Shaping a minibinder against a Flavobacteriales archaemetzincin

The surface this binder covers on archaemetzincin, a protein from Flavobacteriales, centres on an exposed strand beside a histidine-bearing helix, with aromatic and lysine-rich patches to either side. The 94-residue minibinder lays a short strand of its own along the target's and rests helices on the surrounding surface.

Target sequence: MIKWIFLFVVASSCLFGCQKEHKKVSEDTVILVQPFEGMDNALVDTVLTTFQEVYGVKAYAKSAIAIPSYSFVDIKSPRYRADSLIRFLRDSIYPQHANVDHILGLIDEDISTTKYSNFKKKEVKSPSSKYQDWGIYGLGFCPGKTAIVSTHRLKKGTSKENFILRLKKVSCHELGHNFGLPHCPNTNCIMQDAAETIKTIDNVALQLCEACRLKIGLPAK

Starting binder: MYSFSLTEEEVLELVREFVREGRIEDAFELLLAYLMYLAARDGEDAIDQIERIVDRVREIMREEGVPLEKYEEELEGIELEAIHSMMYHFHPQQ

Here is the predicted structure of the unmutated complex.
Amino acid sequence: MIKWIFLFVVASSCLFGCQKEHKKVSEDTVILVQPFEGMDNALVDTVLTTFQEVYGVKAYAKSAIAIPSYSFVDIKSPRYRADSLIRFLRDSIYPQHANVDHILGLIDEDISTTKYSNFKKKEVKSPSSKYQDWGIYGLGFCPGKTAIVSTHRLKKGTSKENFILRLKKVSCHELGHNFGLPHCPNTNCIMQDAAETIKTIDNVALQLCEACRLKIGLPAK
Amino acid sequence: MYSFSLTEEEVLELVREFVREGRIEDAFELLLAYLMYLAARDGEDAIDQIERIVDRVREIMREEGVPLEKYEEELEGIELEAIHSMMYHFHPQQ
């Protein structure tokens, strides 16, 4: 019984959520920012510039595309399922772009997911009225090729300047997961592991710590 | 760095043996362990392989005469767990 579950050897990076040795980030790394309809082009340009400045990568955007109608829900309010959006990017957009390493979807509508307490029983975390269709800021794979970020909740209760800063930080955070960075214990790192919350993002500088830079092959600062 | 002592083919052979013996929980424990290894090793790139393996297990269960409808929810949950192990989300906290 136990012998065929041998040697799931968990190296120094186990329990971080993504531990694959993969291609290092470089000036040849290409990010596609894919806006959905209704996205402000100035925000798209901001995200492109931020990726180039923080990660030293190539980044470009395409014209906005329609939001897949099958992702729409209206349980507590009009939202789009983040799980459906990220699958759309992976299955429908990514295959069309042979030289793109990562896609970040950018959407101005609210997005949501389900938070489970038990996957095998498909039990939703209590209270289900909150977690069945749980509003979020972004979703990304770690490591991965795709992520989705919504501006809908980022702009609330803050200045335009701070909203822009939030967008930069969350977008870089999700892209960092795509590059294989888990949450980081350093409180001065955009990958900070003190929960993925807006309070933490408002308090952190737009930067990676030296350890995270080293992990993905960026030069020391 | 990750390793797993069995190949995919060997995992599927053992899953079939467990299913044939009526040891469905043992089959599913082995399956989840392997899918979690793939998710940790390959991240998002493992999704197609994870989905194909779960479909192969459905086929194995049908071929061995197991009433798949009894176990379909748990199989879906195993697949979901492996996929979600490599996903991160930002959420509202005030």

All structures and outcomes here come from computation, and none has been measured in an experiment. Each mutant is built on the baseline, meaning the best design so far, and compared with it. Substitutions are always in the binder.

We begin with Tyr2→Ser and Tyr88→Arg. Tyr2, in a loop, only grazes the target's N-terminal stretch. Tyr88, in the strand, lies against target Gly17, Cys142, His177 and His183 and pairs its backbone with Gly140. What happens when both rings go?

Prediction: Computed binding is about the same, and the baseline stays. Arg88 keeps the backbone hydrogen bond and the contact with target His177, suggesting that strand pairing matters more here than the ring.

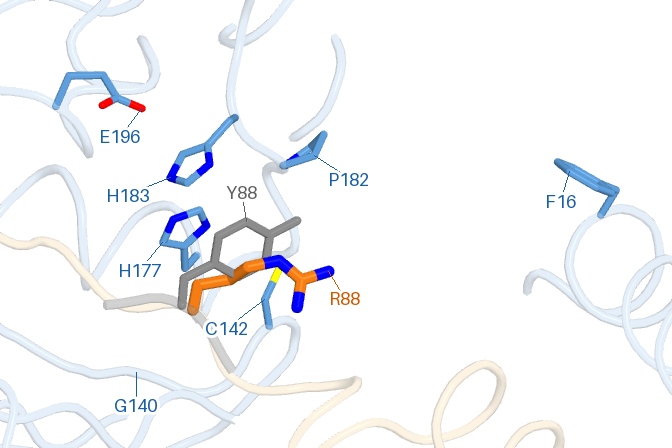
Tyr88→Arg near target Gly140, Cys142, His177 and His183, with the old side chain gray, the new one orange and target residues blue. Here and below, any dashes link polar atoms that lie close in one sampled model; the description keeps to bonds found in a majority of the models.

Phe18, in the first helix, touches target Trp4, and Gln93, in the tail, touches target Thr197. What do Phe18→Ser and Gln93→Val do?

Prediction: The mutant ranks level with the baseline and is not kept. Ser18 has no lasting contact, while Val93 meets target Glu196 and Thr197. Either the Trp4 contact is worth little or the changes offset each other.

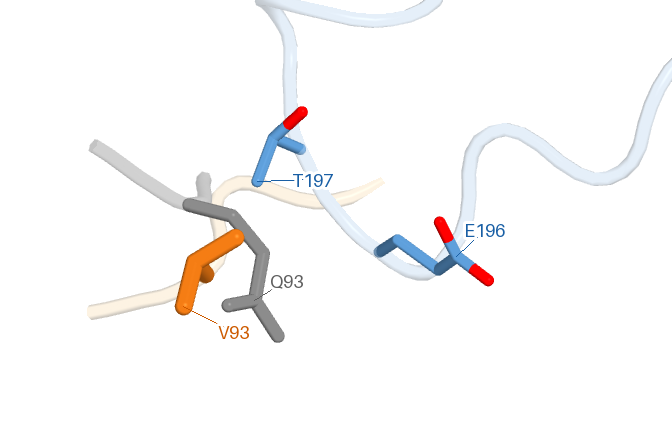
Gln93→Val beside target Glu196 and Thr197.

Arg41, in the second helix, brushes target Lys20. Gly77, in the fourth, lies just within reach of target Phe119, Lys120 and Lys122. How does the binder take Arg41→Phe with Gly77→Pro?

Prediction: It is a far poorer predicted binder, with no reliable bound structure. Proline lacks the backbone hydrogen that a helix needs and may distort this one, though the phenylalanine could also be responsible.

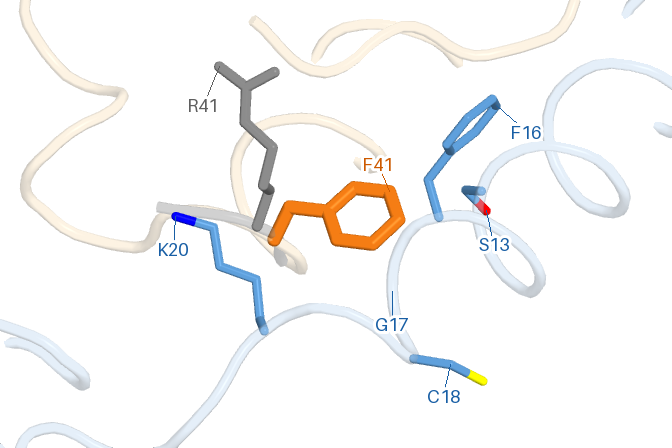
Arg41→Phe with target Phe16, Gly17, Cys18 and Lys20.

Gln94, the binder's C-terminal residue, has no persistent contact with the target. Does Gln94→Glu make a difference?

Prediction: Computed binding goes up, and this mutant becomes the baseline. Glu94 forms salt bridges with target Lys115 and Lys125 and rests against Trp134. Glutamate is nearly the same shape as glutamine, so its negative charge probably accounts for the gain by tethering a loose end to a positive patch.

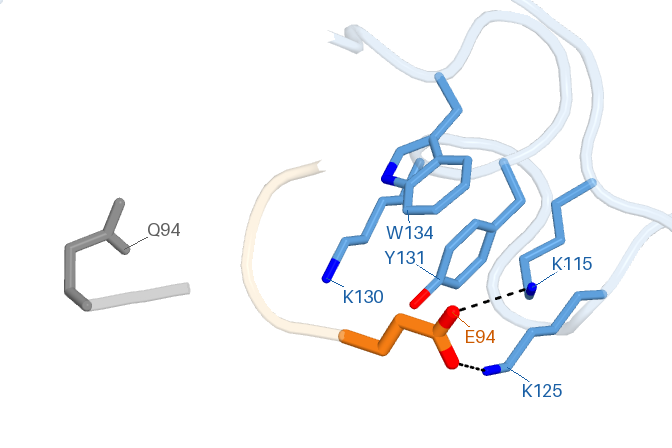
Gln94→Glu among target Lys115, Lys125 and Trp134, with the old binder laid onto the new pose.

Glu44, in the third helix, sits against target Arg90, Phe141 and Gly144. It hydrogen-bonds to the backbone of target Pro143, Lys145 and Thr146, and to the Thr146 side chain. What follows from Glu44→Arg?

Prediction: The predicted loss is large, and no convincing complex forms in the model. A carboxylate can accept hydrogen bonds from backbone amides, which arginine's side chain cannot do. Arginine is also longer and would bring positive charge close to target Arg90 and Lys145.

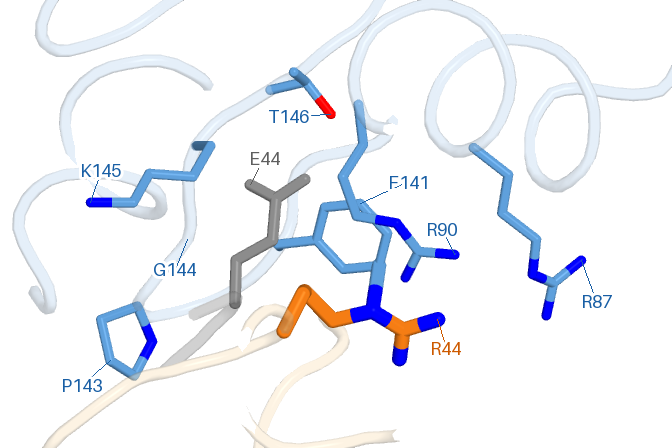
Glu44→Arg with target Arg90, Phe141 and the stretch from Pro143 to Thr146.

In the current baseline, Tyr2 touches target Leu15 and Gln19 and hydrogen-bonds to the latter's backbone, while Glu94 bridges to target Lys115 and Lys125. How do Tyr2→Trp and Glu94→Thr fare?

Prediction: The mutant ranks lower. Trp2 merely skims target Ala11, and Thr94 exchanges the salt bridges for a backbone hydrogen bond to target Lys130. Losing the charge is the likelier cause, given what Glu94 achieved alone, but the tryptophan may contribute.

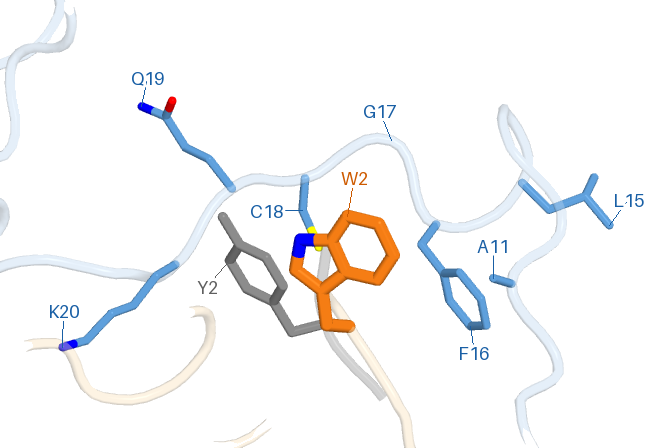
Tyr2→Trp near target Ala11, Leu15 and Gln19.

Glu44→Met alters the residue hydrogen-bonded to target Lys145 and Thr146. It comes with Leu80→Phe, where the fourth helix meets target Tyr116 and Phe119. What is the effect of these hydrophobic replacements?

Prediction: The modelled interface deteriorates sharply, leaving no trustworthy placement for the binder. Methionine, like arginine, cannot reproduce the carboxylate's hydrogen bonds. That could explain the result by itself, so we learn little about Phe80.

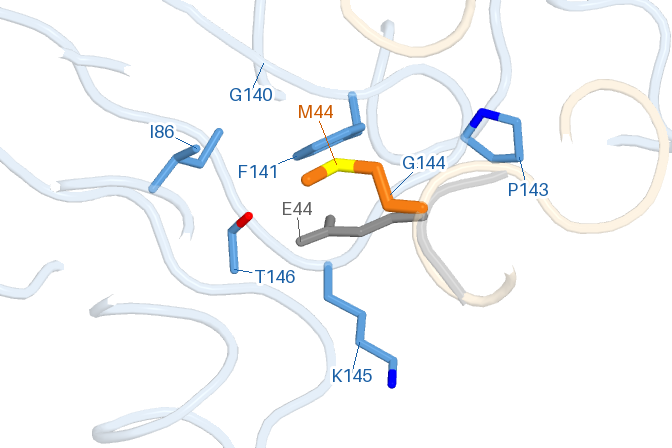
Glu44→Met near target Phe141, Lys145 and Thr146, with the mutant laid onto the earlier design's pose.

Arg41 makes only glancing contact with target Lys20, and Pro92, just past the strand, lies against target Trp134 and Tyr137. What comes of Arg41→Gly and Pro92→Ala?

Prediction: Computed binding goes down a long way. Gly41 still grazes target Lys20, and Ala92 keeps the Tyr137 contact and makes a backbone hydrogen bond to Trp134. These contacts do not explain the drop. Both substitutions loosen the backbone, which may unsettle the helix or the tail.

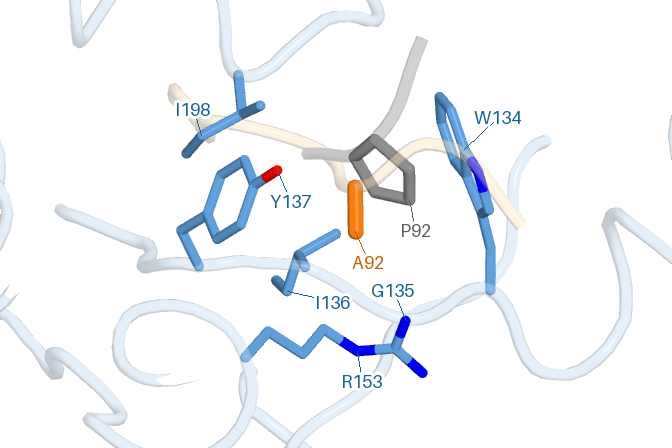
Pro92→Ala beside target Trp134, Gly135, Ile136 and Tyr137.

Leu80 rests on target Tyr116 and Phe119, and His89, in the strand, touches target Leu139. Where do Leu80→Trp and His89→Leu leave the design?

Prediction: It ranks far lower. Trp80 keeps the same partners, and Leu89 adds target Trp134 and Ile136, but binder Glu44 loses touch with target Thr146 and binder Glu73 with Lys122. The bulky indole may shift the helices, although neither substitution is tested alone. Added hydrophobic contact does not guarantee a predicted gain.

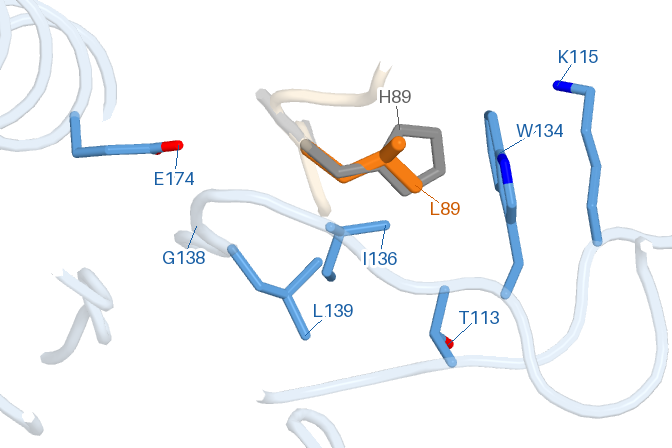
His89→Leu with target Trp134, Ile136 and Leu139.

Gly77 sits at the fringe of target Phe119, Lys120 and Lys122, and Gln93 now hydrogen-bonds to target Lys199. What do you expect from Gly77→Ser and Gln93→Gly?

Prediction: This is a much poorer predicted binder. Ser77 meets target Lys120 and Lys122 and hydrogen-bonds to the Lys120 backbone, while Gly93 loses Lys199. Both mutants that replace Gly77 fare badly, so space there may be tight, but a floppier tail is also a possible cause.

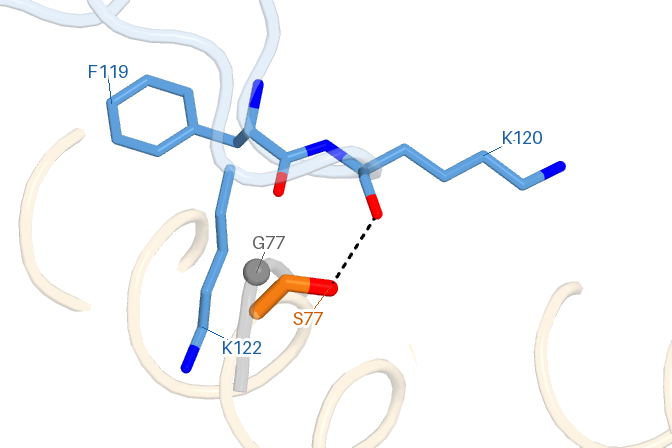
Gly77→Ser near target Phe119, Lys120 and Lys122.

Phe4, in the N-terminal loop, touches target Val9. Binder Phe90 pairs its backbone with target Tyr137 and Gly138 and sits among Leu154, Val170, Ile198 and Ile201. How do Phe4→Leu and Phe90→Ile compare?

Prediction: The modelled interface improves, and both substitutions enter the baseline. Leu4 has no regular partner. Ile90 keeps the strand pairing and the contacts with target Tyr137 and Val170, gives up Leu154 and Ile198, and gains His173. Beta-branched side chains favor strands, so isoleucine may steady this segment, though the credit cannot be separated from Leu4.

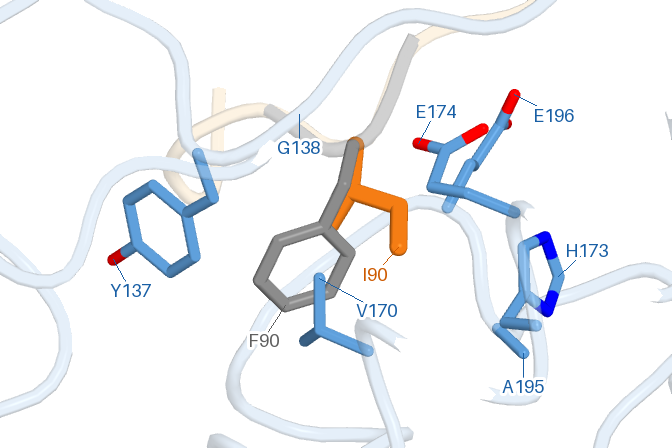
Phe90→Ile among target Tyr137, Gly138, Val170 and His173.

Glu17, in the first helix, has no sustained target contact, whereas Leu80 lies on target Tyr116 and Phe119. What happens with Glu17→Phe and Leu80→Val?

Prediction: Computed binding goes down. Phe17 finds no partner, and Val80 reaches target Phe119 but no longer Tyr116. Valine is shorter and less comfortable in a helix, so it may cover this aromatic patch less well. No mutant replacing Leu80 has matched its baseline, though each carries another substitution.

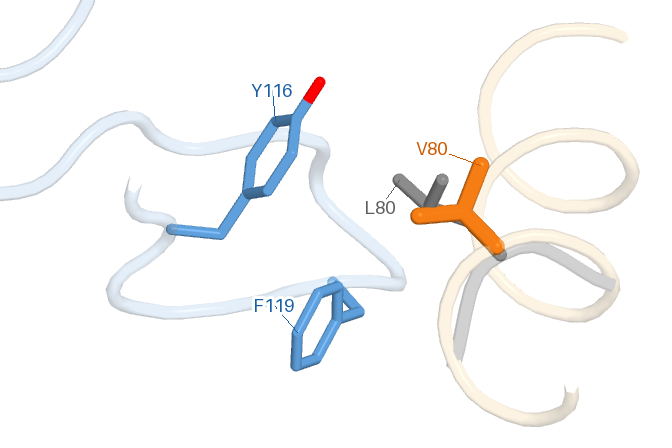
Leu80→Val against target Tyr116 and Phe119.

Glu17→Met revisits that same noncontacting position, together with Glu74→Pro, in the fourth helix, where the glutamate leans on target Lys120. What does this pair do?

Prediction: The ranking is essentially unchanged, and the baseline stands. Met17 stays clear of the target, and Pro74 only brushes Lys120. That contact seems dispensable, and proline in a helix is evidently not always costly.

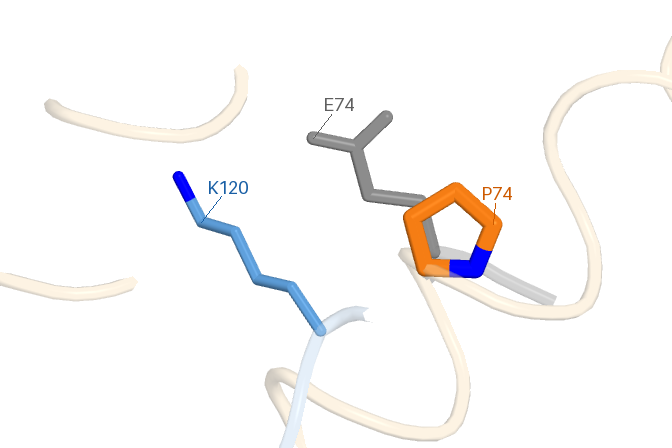
Glu74→Pro beside target Lys120.

Met86, just before the strand, lies on target Phe141 and shares a backbone hydrogen bond with Cys142. Pro92 now touches target Gly135 and Tyr137. How does the binder respond to Met86→Thr and Pro92→Tyr?

Prediction: There is a large predicted loss, and the binder cannot be placed with confidence. Threonine may cover target Phe141 poorly, or removing proline may loosen the strand's exit, as suspected with alanine. Either could upset the pairing.

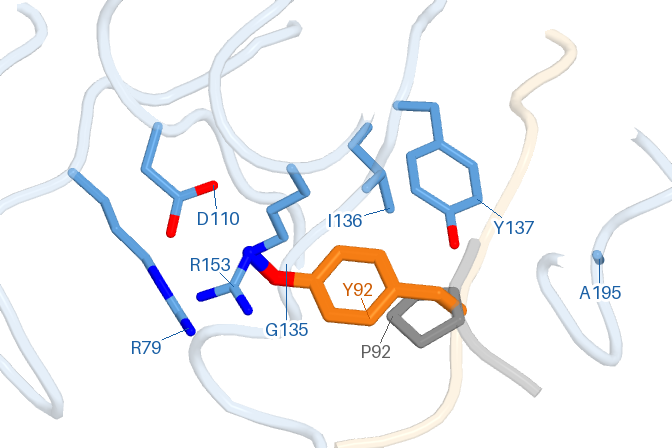
Pro92→Tyr near target Gly135, Ile136, Tyr137 and Arg153.

Glu21, in the first helix, has no settled target contact, and Glu76, in the fourth, forms a salt bridge with target Lys122. What results from Glu21→Leu and Glu76→Lys?

Prediction: The mutant is a poorer predicted binder. Neither new residue holds a contact. The charge reversal is the more plausible cause, since it removes the salt bridge and puts a positive group near target lysines.

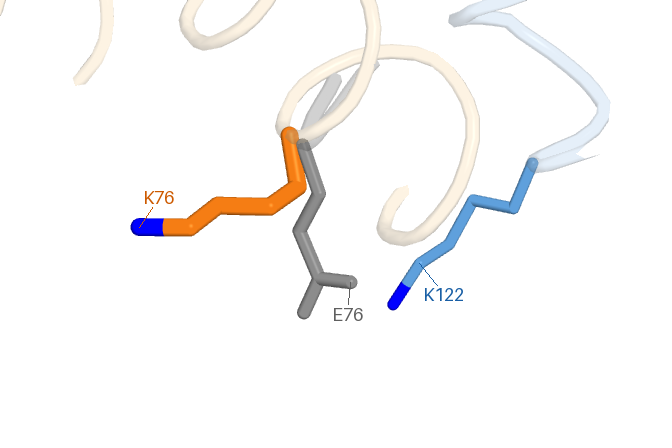
Glu76→Lys with target Lys122.

By now Tyr2 has no steady hold on the target. Does Tyr2→Glu change anything?

Prediction: Computed binding holds level, and the substitution is not carried forward. Glu2 is equally unattached, suggesting that a negative charge helps only where it has a partner.

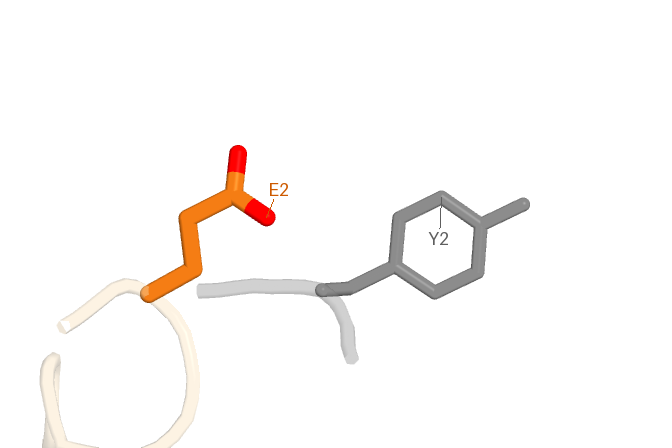
Tyr2→Glu, with the old binder laid onto the new pose and no target residue close enough to draw.

Glu74 rests against target Lys120. What does Glu74→Asp, a shorter side chain of the same charge, do?

Prediction: It ranks about the same, so Glu74 stays. Asp74 makes only faint contact with the lysine. As with proline, weakening this contact appears to cost little.

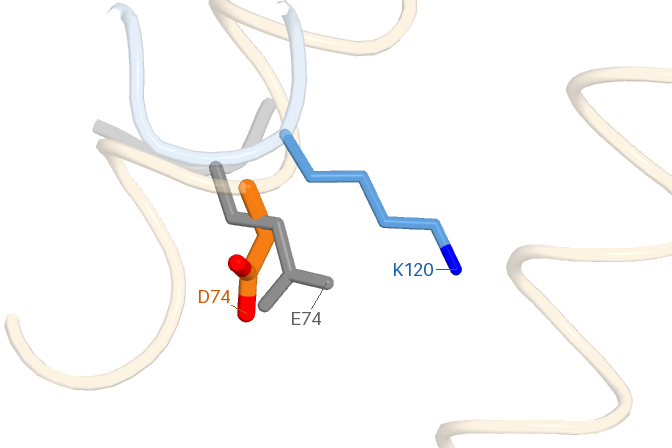
Glu74→Asp next to target Lys120.

Asp26, in the second helix, has no stable target contact, while Asp45, in the third, forms a salt bridge with target Lys145. How do Asp26→Gln and Asp45→Trp turn out?

Prediction: The result is a predicted gain, and both substitutions join the baseline. Gln26 remains out of contact. Trp45 gives up the salt bridge and lies across target Pro143, Gly144 and Lys145. Covering this loop with a broad ring may be worth more than an exposed ion pair, although Gln26 could help indirectly.

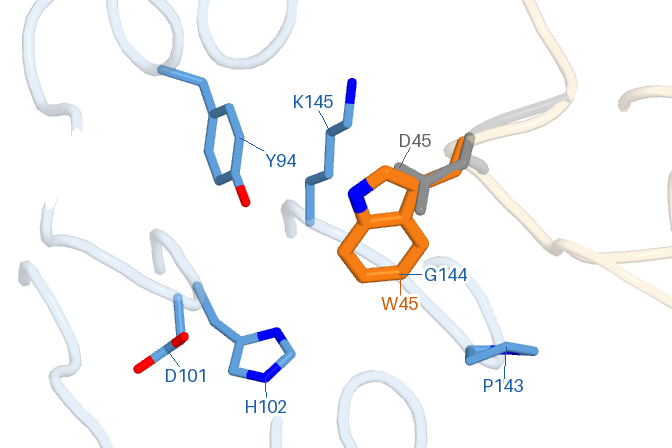
Asp45→Trp with target Tyr94, Pro143, Gly144 and Lys145.

That mutant is the best design overall. It carries Phe4→Leu, Asp26→Gln, Asp45→Trp, Phe90→Ile and Gln94→Glu, has a confidently modelled interface, and is a far better predicted binder than the start.

Final binder: MYSLSLTEEEVLELVREFVREGRIEQAFELLLAYLMYLAARDGEWAIDQIERIVDRVREIMREEGVPLEKYEEELEGIELEAIHSMMYHIHPQE

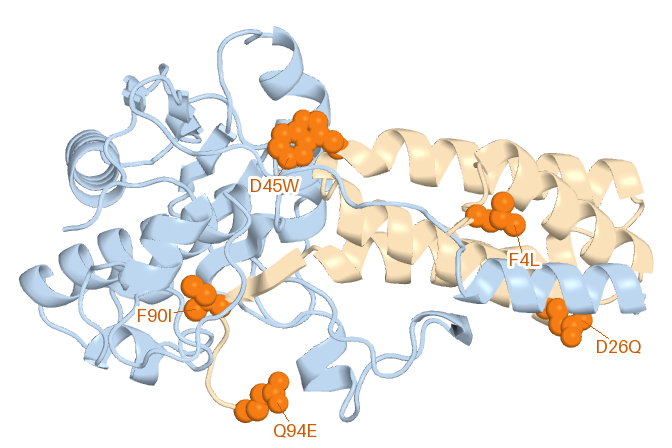
The final complex, with the target pale blue, the binder pale orange and side chains that differ from the start shown as orange spheres.

The predictions favor a binder whose residues 86 to 90 pair backbone to backbone with target Tyr137, Gly138, Gly140 and Cys142. Along this stretch they support methionine at 86, against target Phe141, and a hydrophobic side chain at 90, with isoleucine in the best design. Position 88 appears more tolerant.

Acidic side chains are favored where they have specific partners. The clearest cases are binder Glu44, hydrogen-bonded to target Lys145 and Thr146, and binder Glu94, bridging to target Lys115 and Lys125. Evidence from paired substitutions also supports binder Glu76 opposite target Lys122, tryptophan at 45 over the target's Pro143 loop, and leucine at 80 on target Tyr116 and Phe119.

Binder positions 2 and 74 have room for variation. The predictions argue against removing or reversing the charge at 44, 76 or 94 and, less certainly, against resizing Leu80 or replacing Arg41, Gly77 or Pro92.